Nanobody design against polyketide cyclase/dehydrase

Target, polyketide cyclase/dehydrase: MKEIYTEIEINAPAGAVWSMLTDFDRFPQWNPFMKRFSGNLQEGAKLEIFINPPNSRGMTIKPEILEYEPGKKLRWLGVLGVRRLFDGEHSWTTEEINEDKTLFIQKEVFTGLLVPLGSGLLKNTATGFEMMNQALKEETEKEQ

Starting nanobody, numbered sequentially along the chain: EVQLVESGGGLVQAGGSLRLSCVASGIIVEDEILAWYRQPPGNERDWVATIYKETLLYADSVKGRFTVSRDNAKNTLYLQMNSLEPEDTATYYCWDLFTNIWGQGTLVTVSS

Predicted starting complex, target first:
């Protein structure tokens, strides 16, 4: 089991952060990590995400939403190949610090037989999280 | 464009052997984590074997009978299947971890 945990403080209301996170049509314009993102936000629904961290060819995944709390949390399970070989449980969480400041948390837990072979992918994903977090901060704050 | 194309499937008697090929384009097999999977009729896709650099991994059901290998000059992944059993009947797929791309599959039928 491997975990990537990142967080960033964004000088914007939690609603503004969440609106930016869920305006998927704009992802190609600002998101350096998830270049395309689509799907209906409800538990059990499938997403489609093109993930392209730096120094990688990129990949399309079709994860299943595990948890959706509007304005606060989205959590999904991505499966590469079949279950139990390379599974990623990914979450976005927004936490209000005050009316003008939000903590954004991006976390993923990797499990499966092939995860020990994928250290380069995990490193690129961690870099991608940090790049996305910073881009989200910049994009959200400039619209405030 | 990344493509994986399997070949070498067919009908073989129990106890026989087959070698499957997966020709890759758009990736360099030497640098990838590549795997074979199989889908028995009416069942889910099962993992068979993985190769990455010098590391070879096998499902318990095929250990000692199947060998995964690659030919870097031909950009090709192989699965050598020996001592085949009727339970090995399936469509066999190759798969690349870093792109999450599947081949189209090649059917192997093992008769008793």
């Amino acid at each position: 089991m491997k975990e990537i945990y990142t967080e960033i403080e964004i000088n914007a209301p939690a609603g503004a952060v969440w609106s930016m996170l869920t305006d998927f049509d704009r992802f190609p314009q600002w998101n350096p990590f998830m270049k395309r993102f689509s799907g209906n936000l409800q538990e059990g629904a499938k997403l489609e995400i093109f993930i392209n961290p730096p120094n990688s060819r990129g990949m399309t995944i079709k994860p299943e939403i595990l948890e959706y709390e509007p304005g606060k949390k989205l959590r999904w399970l991505g499966v590469l190949g079949v279950r139990r070989l390379f599974d990623g449980e990914h979450s976005w969480t927004t936490e209000e610090i005050n009316e003008d400041k939000t903590l954004f948390i991006q976390k993923e837990v990797f499990t499966g037989l092939l995860v020990p072979l994928g250290s380069g992918l995990l490193k690129n994903t961690a870099t991608g999280f940090e790049m996305m977090n910073q881009a989200l901060k910049e994009e959200t704050e400039k619209e405030q | 464009e990344v493509q994986l194309v399997e070949s070498g499937g067919g009908l073989v008697q129990a106890g026989g052997s087959l070698r499957l090929s997966c020709v890759a384009s758009g990736i360099i097999v030497e640098d990838e984590i590549l795997a074979w999977y199989r889908q028995p009729p009416g069942n889910e896709r099962d993992w068979v074997a993985t190769i990455y650099k010098e590391t070879l991994l096998y499902a318990d059901s095929v250990k000692g009978r199947f060998t995964v290998s690659r030919d870097n000059a031909k950009n090709t992944l192989y699965l050598q299947m020996n001592s085949l059993e009727p339970e090995d009947t399936a469509t066999y797929y190759c798969w690349d971890l870093f792109t999450n791309i599947w081949g189209q599959g090649t059917l192997v039928t093992v008769s008793s």

All structures and outcomes here are computed, with each edit's effect inferred from a predicted interface rather than measured.

Round 1. Threonine in place of Ile27, with proline in place of Leu97, seems to hurt predicted binding badly. In the starting binder, Ile27 in CDR1 rests against the target's Arg57, and Leu97 in CDR3 against its Leu80 and Phe86. The variant cannot be placed reliably. Proline may distort CDR3 and give up hydrophobic contact, but the two edits cannot be separated.

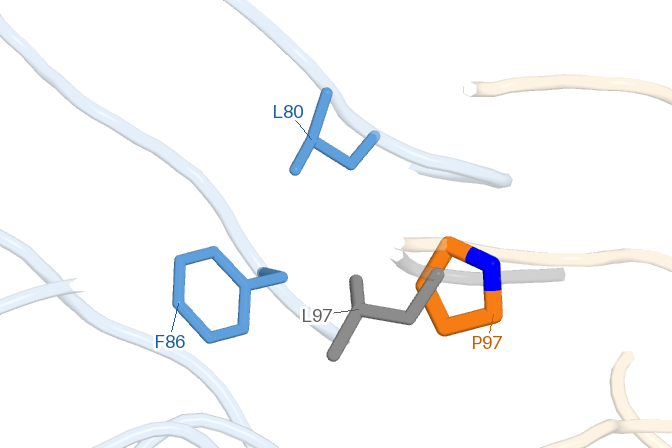
Proline in place of Leu97, overlaid on the earlier pose near target Leu80 and Phe86, with the old side chain gray, the new one orange and target residues blue. Dashes in these pictures mark polar contacts in a single prediction; some don't hold up in repeat predictions, and the text doesn't count them.

Round 2. Leucine in place of Thr50 and valine in place of Asn100 are predicted to leave the binder far less able to bind. Thr50 in CDR2 meets target Leu114, while Asn100 in CDR3 lies against target Met59 and Leu80 and hydrogen-bonds to the backbone of Thr60. No dependable pose emerges. Valine's side chain cannot make that bond, and leucine may crowd its site.

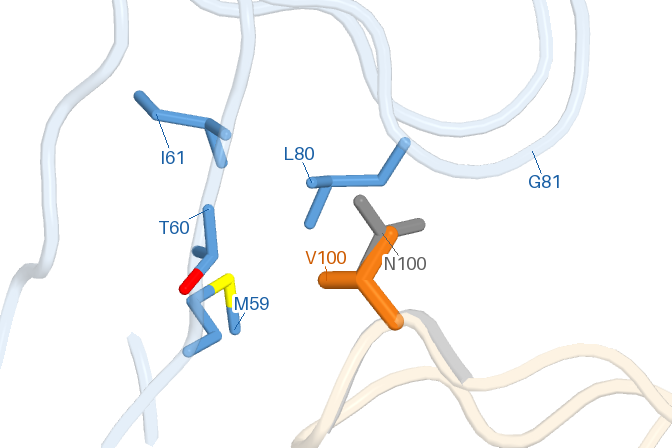
Valine in place of Asn100, overlaid on the earlier pose near target Met59, Thr60 and Leu80.

Round 3. With methionine in place of Leu34, the binder is expected to bind less tightly. This CDR1 residue has no consistent contact with the target, yet the variant's pose is uncertain. The contacts offer no explanation.

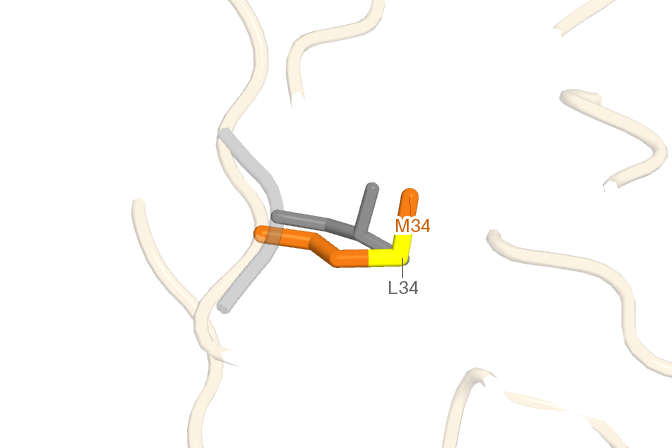
Methionine in place of Leu34, with no target residue near enough to draw.

Round 4. Histidine in place of Tyr52, with tyrosine in place of Phe98, seems to help in the prediction, and both edits enter the running best. Position 52 in CDR2 goes from resting on target Leu117 to grazing it, while the binder's Thr55 gains contact there. Position 98 trades packing on target Leu121 for light touches on Gly58, Met59, Gly120 and Leu121. Both new residues are more polar and may suit partly exposed sites, though looser contacts do not clearly explain the gain.

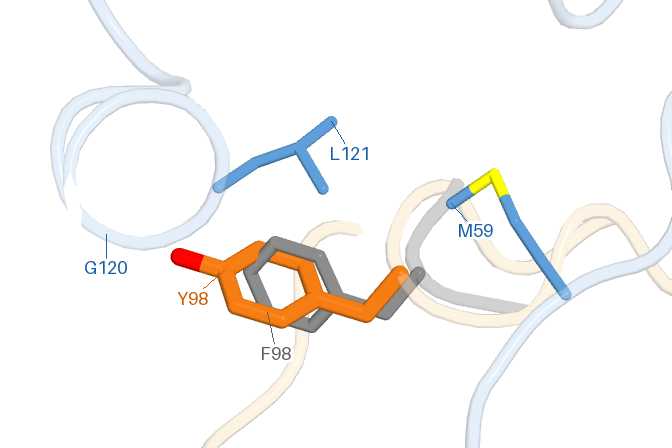
Tyrosine in place of Phe98, beside target Met59, Gly120 and Leu121.

Round 5. Aspartate in place of both Ile27 and Glu32 is predicted to leave the binder better able to bind, and this becomes the running best. Position 27 swaps packing on target Arg57 for a backbone hydrogen bond to it. Asp32 forms a salt bridge with that arginine, where glutamate had no stable contact, and the binder's Asp96 gains one too. Its Leu97 and Tyr98 also settle against target Leu121 and Gly120, respectively. Gathering negative charge around the positive arginine plausibly explains the pair's benefit.

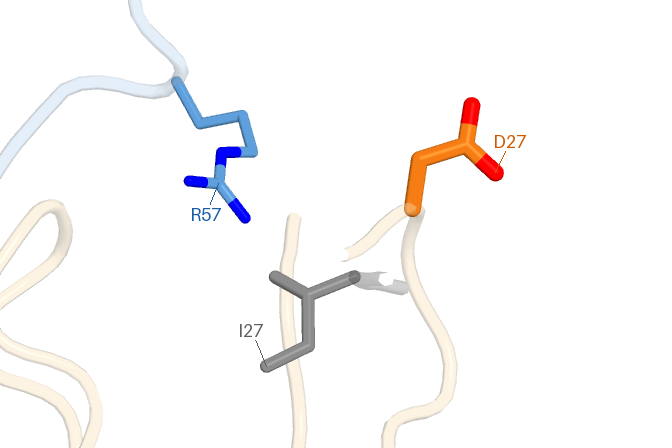
Aspartate in place of Ile27, beside target Arg57.

Round 6. With phenylalanine in place of Ile28 and tyrosine in place of Leu97, the binder is expected to bind much less tightly. Ile28 in CDR1 only brushes target Arg57, whereas Leu97 fits against target Leu80, Phe86 and Leu121. The variant has no trustworthy pose. Tyrosine may be too bulky or polar for that hydrophobic patch, though phenylalanine could also be responsible.

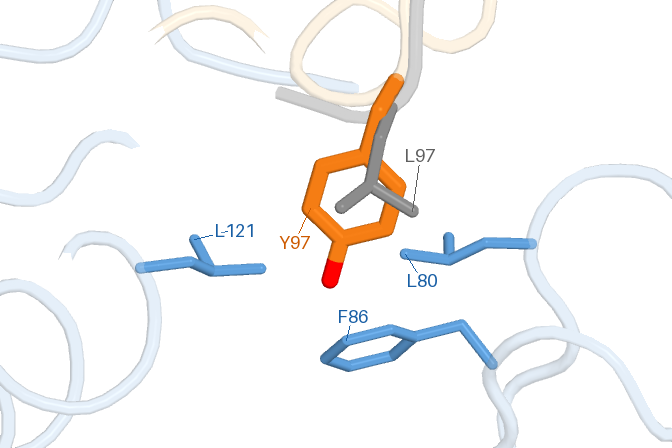
Tyrosine in place of Leu97, near target Leu80, Phe86 and Leu121.

Round 7. Leucine in place of His52, phenylalanine in place of Trp95 and isoleucine in place of Thr99 together seem to hurt predicted binding. Position 52, by now packed against target Leu117, stays there, and position 99 stays against target Arg57. In CDR3, the smaller ring at 95 keeps target Leu80 and Gly81 but no longer reaches Leu114. The binder also loses Asp96's salt bridge and Leu97's contact with target Leu121, suggesting a shift in CDR3 that cannot be traced to one edit.

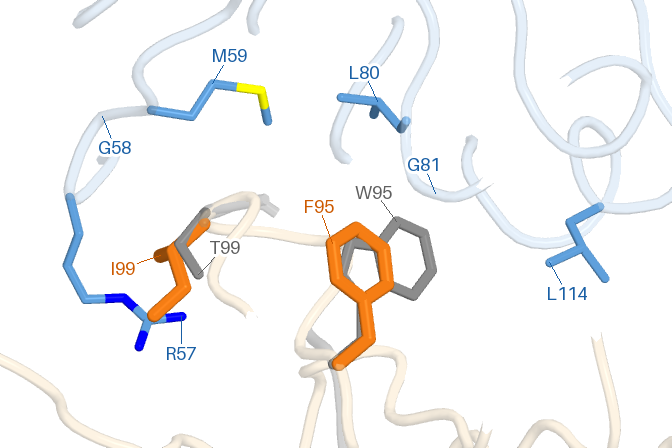
Phenylalanine in place of Trp95 and isoleucine in place of Thr99, with target Arg57, Leu80, Gly81 and Leu114.

Round 8. Glutamine in place of Asp96 and arginine in place of Asn100 are predicted to leave the binder far less able to bind. The edits remove an acid paired with target Arg57 and the side chain bonded to target Thr60's backbone, and no reliable pose remains. A long, positive arginine may fit poorly against target Met59 and Leu80.

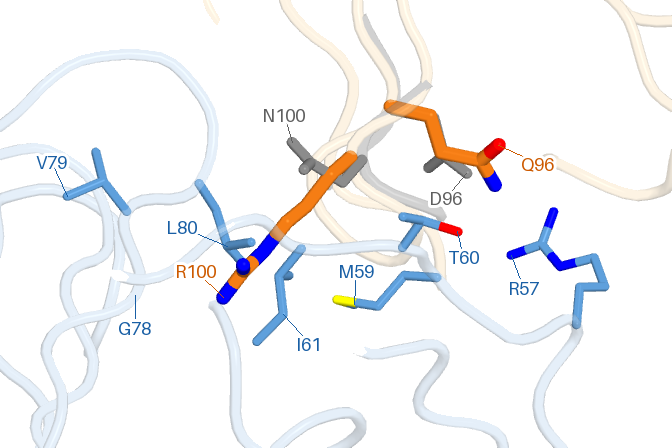
Glutamine in place of Asp96 and arginine in place of Asn100, overlaid on the earlier pose near target Arg57, Met59, Thr60 and Leu80.

Round 9. With histidine in place of Tyr98 and serine in place of Asn100, the binder is expected to bind much more weakly. In the running best, Tyr98 lies against target Gly120 and Leu121 and hydrogen-bonds to the latter's backbone, while Asn100 bonds to the backbone of target Thr60. The variant's placement is uncertain. Both replacements are shorter and may fall short of these partners.

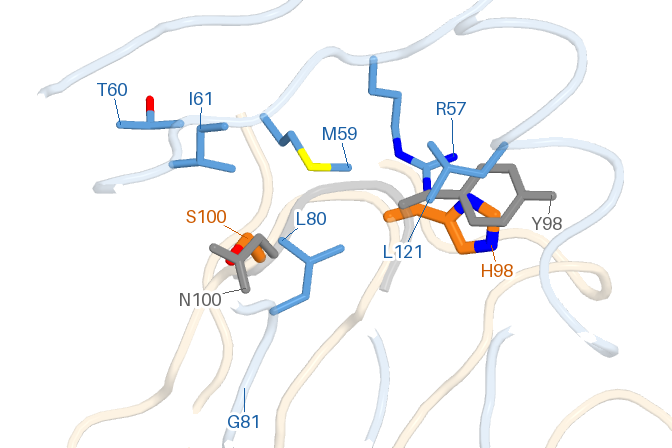
Histidine in place of Tyr98 and serine in place of Asn100, near target Met59, Thr60, Leu80 and Leu121.

Round 10. Lysine in place of the binder's Leu57 seems to hurt in the prediction. This CDR2 leucine skims target Leu114 and Leu117. Lysine sits more firmly against Leu117, but the binder's Trp95 loses target Leu114. A charge beside these leucines may cost more than the closer contact returns.

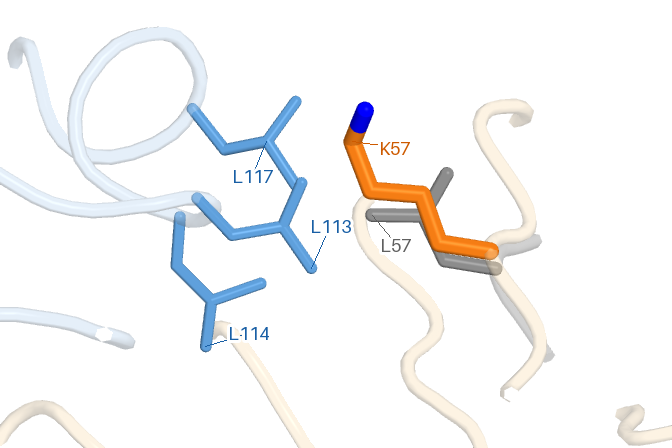
Lysine in place of binder Leu57, near target Leu113, Leu114 and Leu117.

Round 11. Leucine in place of Asp96 is predicted to leave the binder better able to bind, and it joins the running best. The salt bridge to target Arg57 gives way to a glancing contact, and Asp27 loses its backbone hydrogen bond to that arginine. Meanwhile, the binder's Leu97 gains target Leu114 and loses Leu121. The bridge from 96 appears dispensable, and repacking of CDR3 may account for the gain.

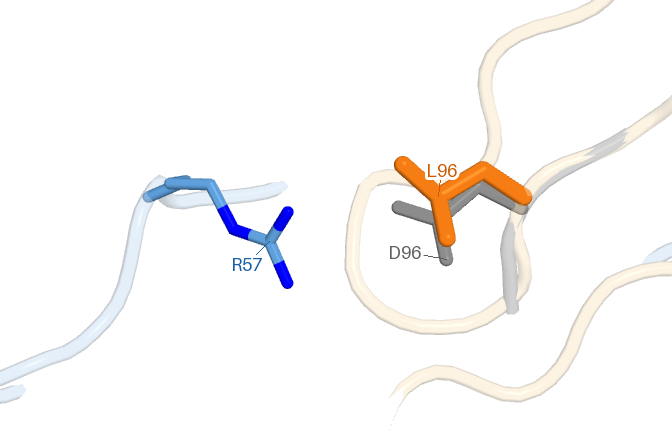
Leucine in place of Asp96, beside target Arg57.

Round 12. With asparagine in place of Ile28, lysine in place of Leu57 and histidine in place of Trp95, the binder is expected to bind much less tightly. Ile28 has no lasting contact in the running best, Leu57 grazes target Leu114 and Leu117, and Trp95 covers target Leu80, Gly81 and Leu114. No convincing pose results. The lysine was already unfavorable alone, but any of the three may contribute.

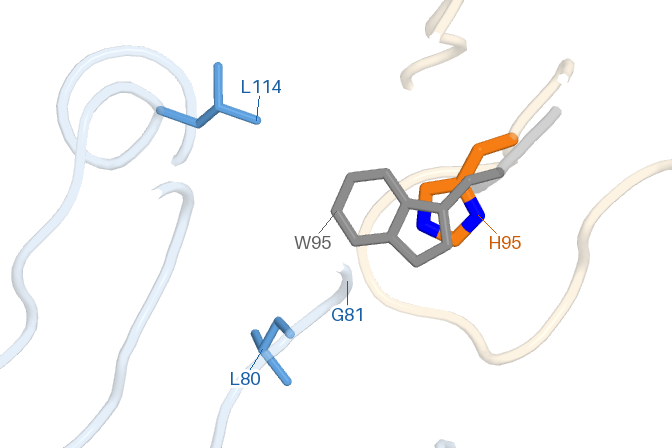
Histidine in place of Trp95, near target Leu80, Gly81 and Leu114.

Round 13. Asparagine in place of Ile28, on its own, seems to hurt predicted binding badly. Position 28 gains a backbone hydrogen bond to target Arg57, which also picks up a salt bridge from the binder's Asp27 and contact from its Val2. However, His52 loses target Leu117, Leu97 loses target Leu114, and Tyr98 loses a hydrogen bond it had been making to target Gly120's backbone. In this background, a closer hold on the arginine may compromise the fit elsewhere.

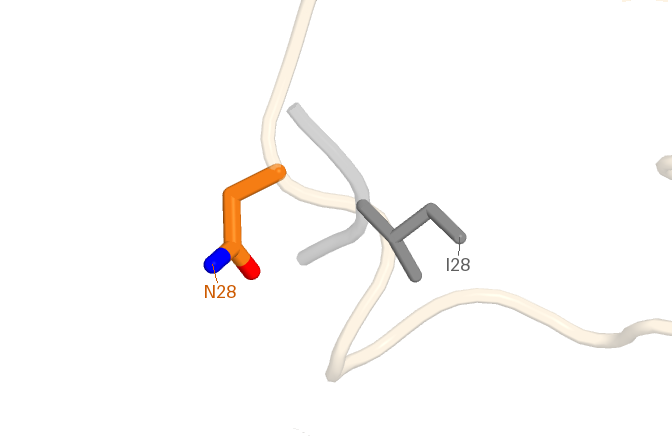
Asparagine in place of Ile28, with no target residue near enough to draw.

Round 14. Asparagine in place of Ile28, histidine in place of Trp95 and aspartate in place of Leu96 are predicted to leave the binder better able to bind, and all three enter the running best. Asn28 again makes its backbone hydrogen bond to target Arg57, and Asp27 gains packing and a salt bridge there. The restored Asp96, like the leucine, only brushes that arginine. His95 lightly touches target Leu80 and Gly81, without tryptophan's reach to Leu114. Leu97 also loses target Leu114, and Tyr98 its packing and bond at target Gly120. Since Asn28 alone was strongly unfavorable, the CDR3 edits presumably accommodate it, though the contacts do not show how.

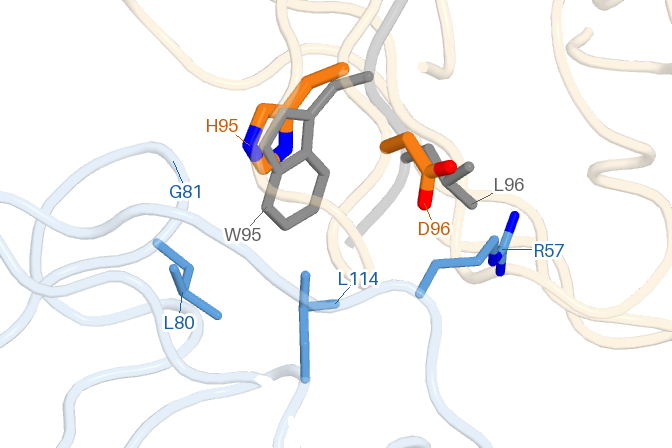
Histidine in place of Trp95 and aspartate in place of Leu96, with target Arg57, Leu80, Gly81 and Leu114.

Round 15. With glutamate in place of Asp32 and arginine in place of His95, the binder is expected to bind far less tightly. Asp32 forms a salt bridge with target Arg57, and His95 skims target Leu80 and Gly81. The variant cannot be positioned with confidence. Glutamate keeps the charge but may misplace it, while arginine brings a charge to a nonpolar surface.

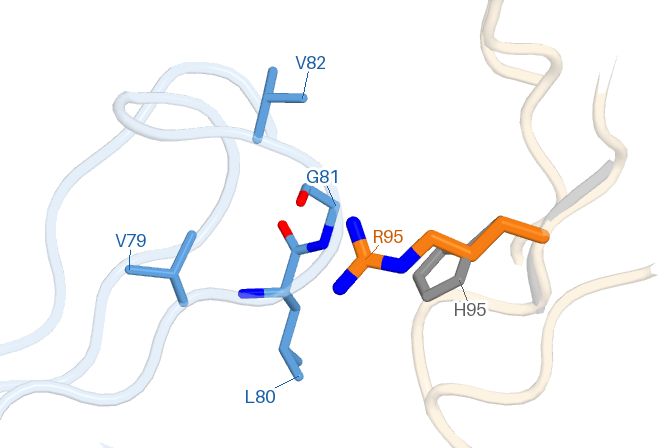
Arginine in place of His95, overlaid on the earlier pose near target Leu80, Gly81 and Val82.

The best design overall comes from round 14, with a confidently modelled interface and much stronger predicted binding than the start. It carries the new residues Asp27, Asn28, Asp32, His52, His95 and Tyr98.

Final sequence: EVQLVESGGGLVQAGGSLRLSCVASGDNVEDDILAWYRQPPGNERDWVATIHKETLLYADSVKGRFTVSRDNAKNTLYLQMNSLEPEDTATYYCHDLYTNIWGQGTLVTVSS

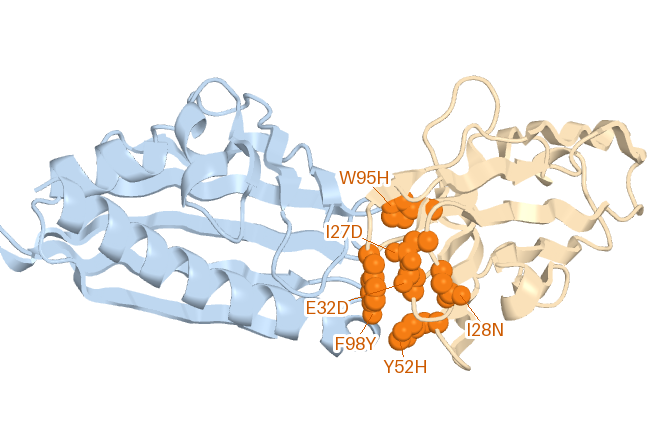
The final complex, with the target pale blue, the binder pale orange and side chains that differ from the start as orange spheres.

The predictions favor a binder that surrounds target Arg57 with short acidic and polar residues: Asp27 and Asp32 for salt bridges, Asn28 for a backbone hydrogen bond and Thr99 for packing. Asn28 is favored only in company with His95 and Asp96, and a salt bridge from 96 is optional.

Across the target's largely hydrophobic face, they favor keeping the original packing residues. The framework's Tyr37, Trp47 and Trp102 together cover target Gly81, Val82, Leu85 and Leu113. Thr50 meets target Leu114, Ile33 and Thr55 meet target Leu117, and Leu97 lies on target Leu80 and Phe86. Asn100 combines packing on target Met59 and Leu80 with a hydrogen bond to Thr60's backbone.

Every variant that replaces Leu97 or Asn100 is predicted to bind far worse, although each carries a second edit. The predictions also disfavor methionine at 34, lysine at binder position 57 and, less certainly, arginine at 95.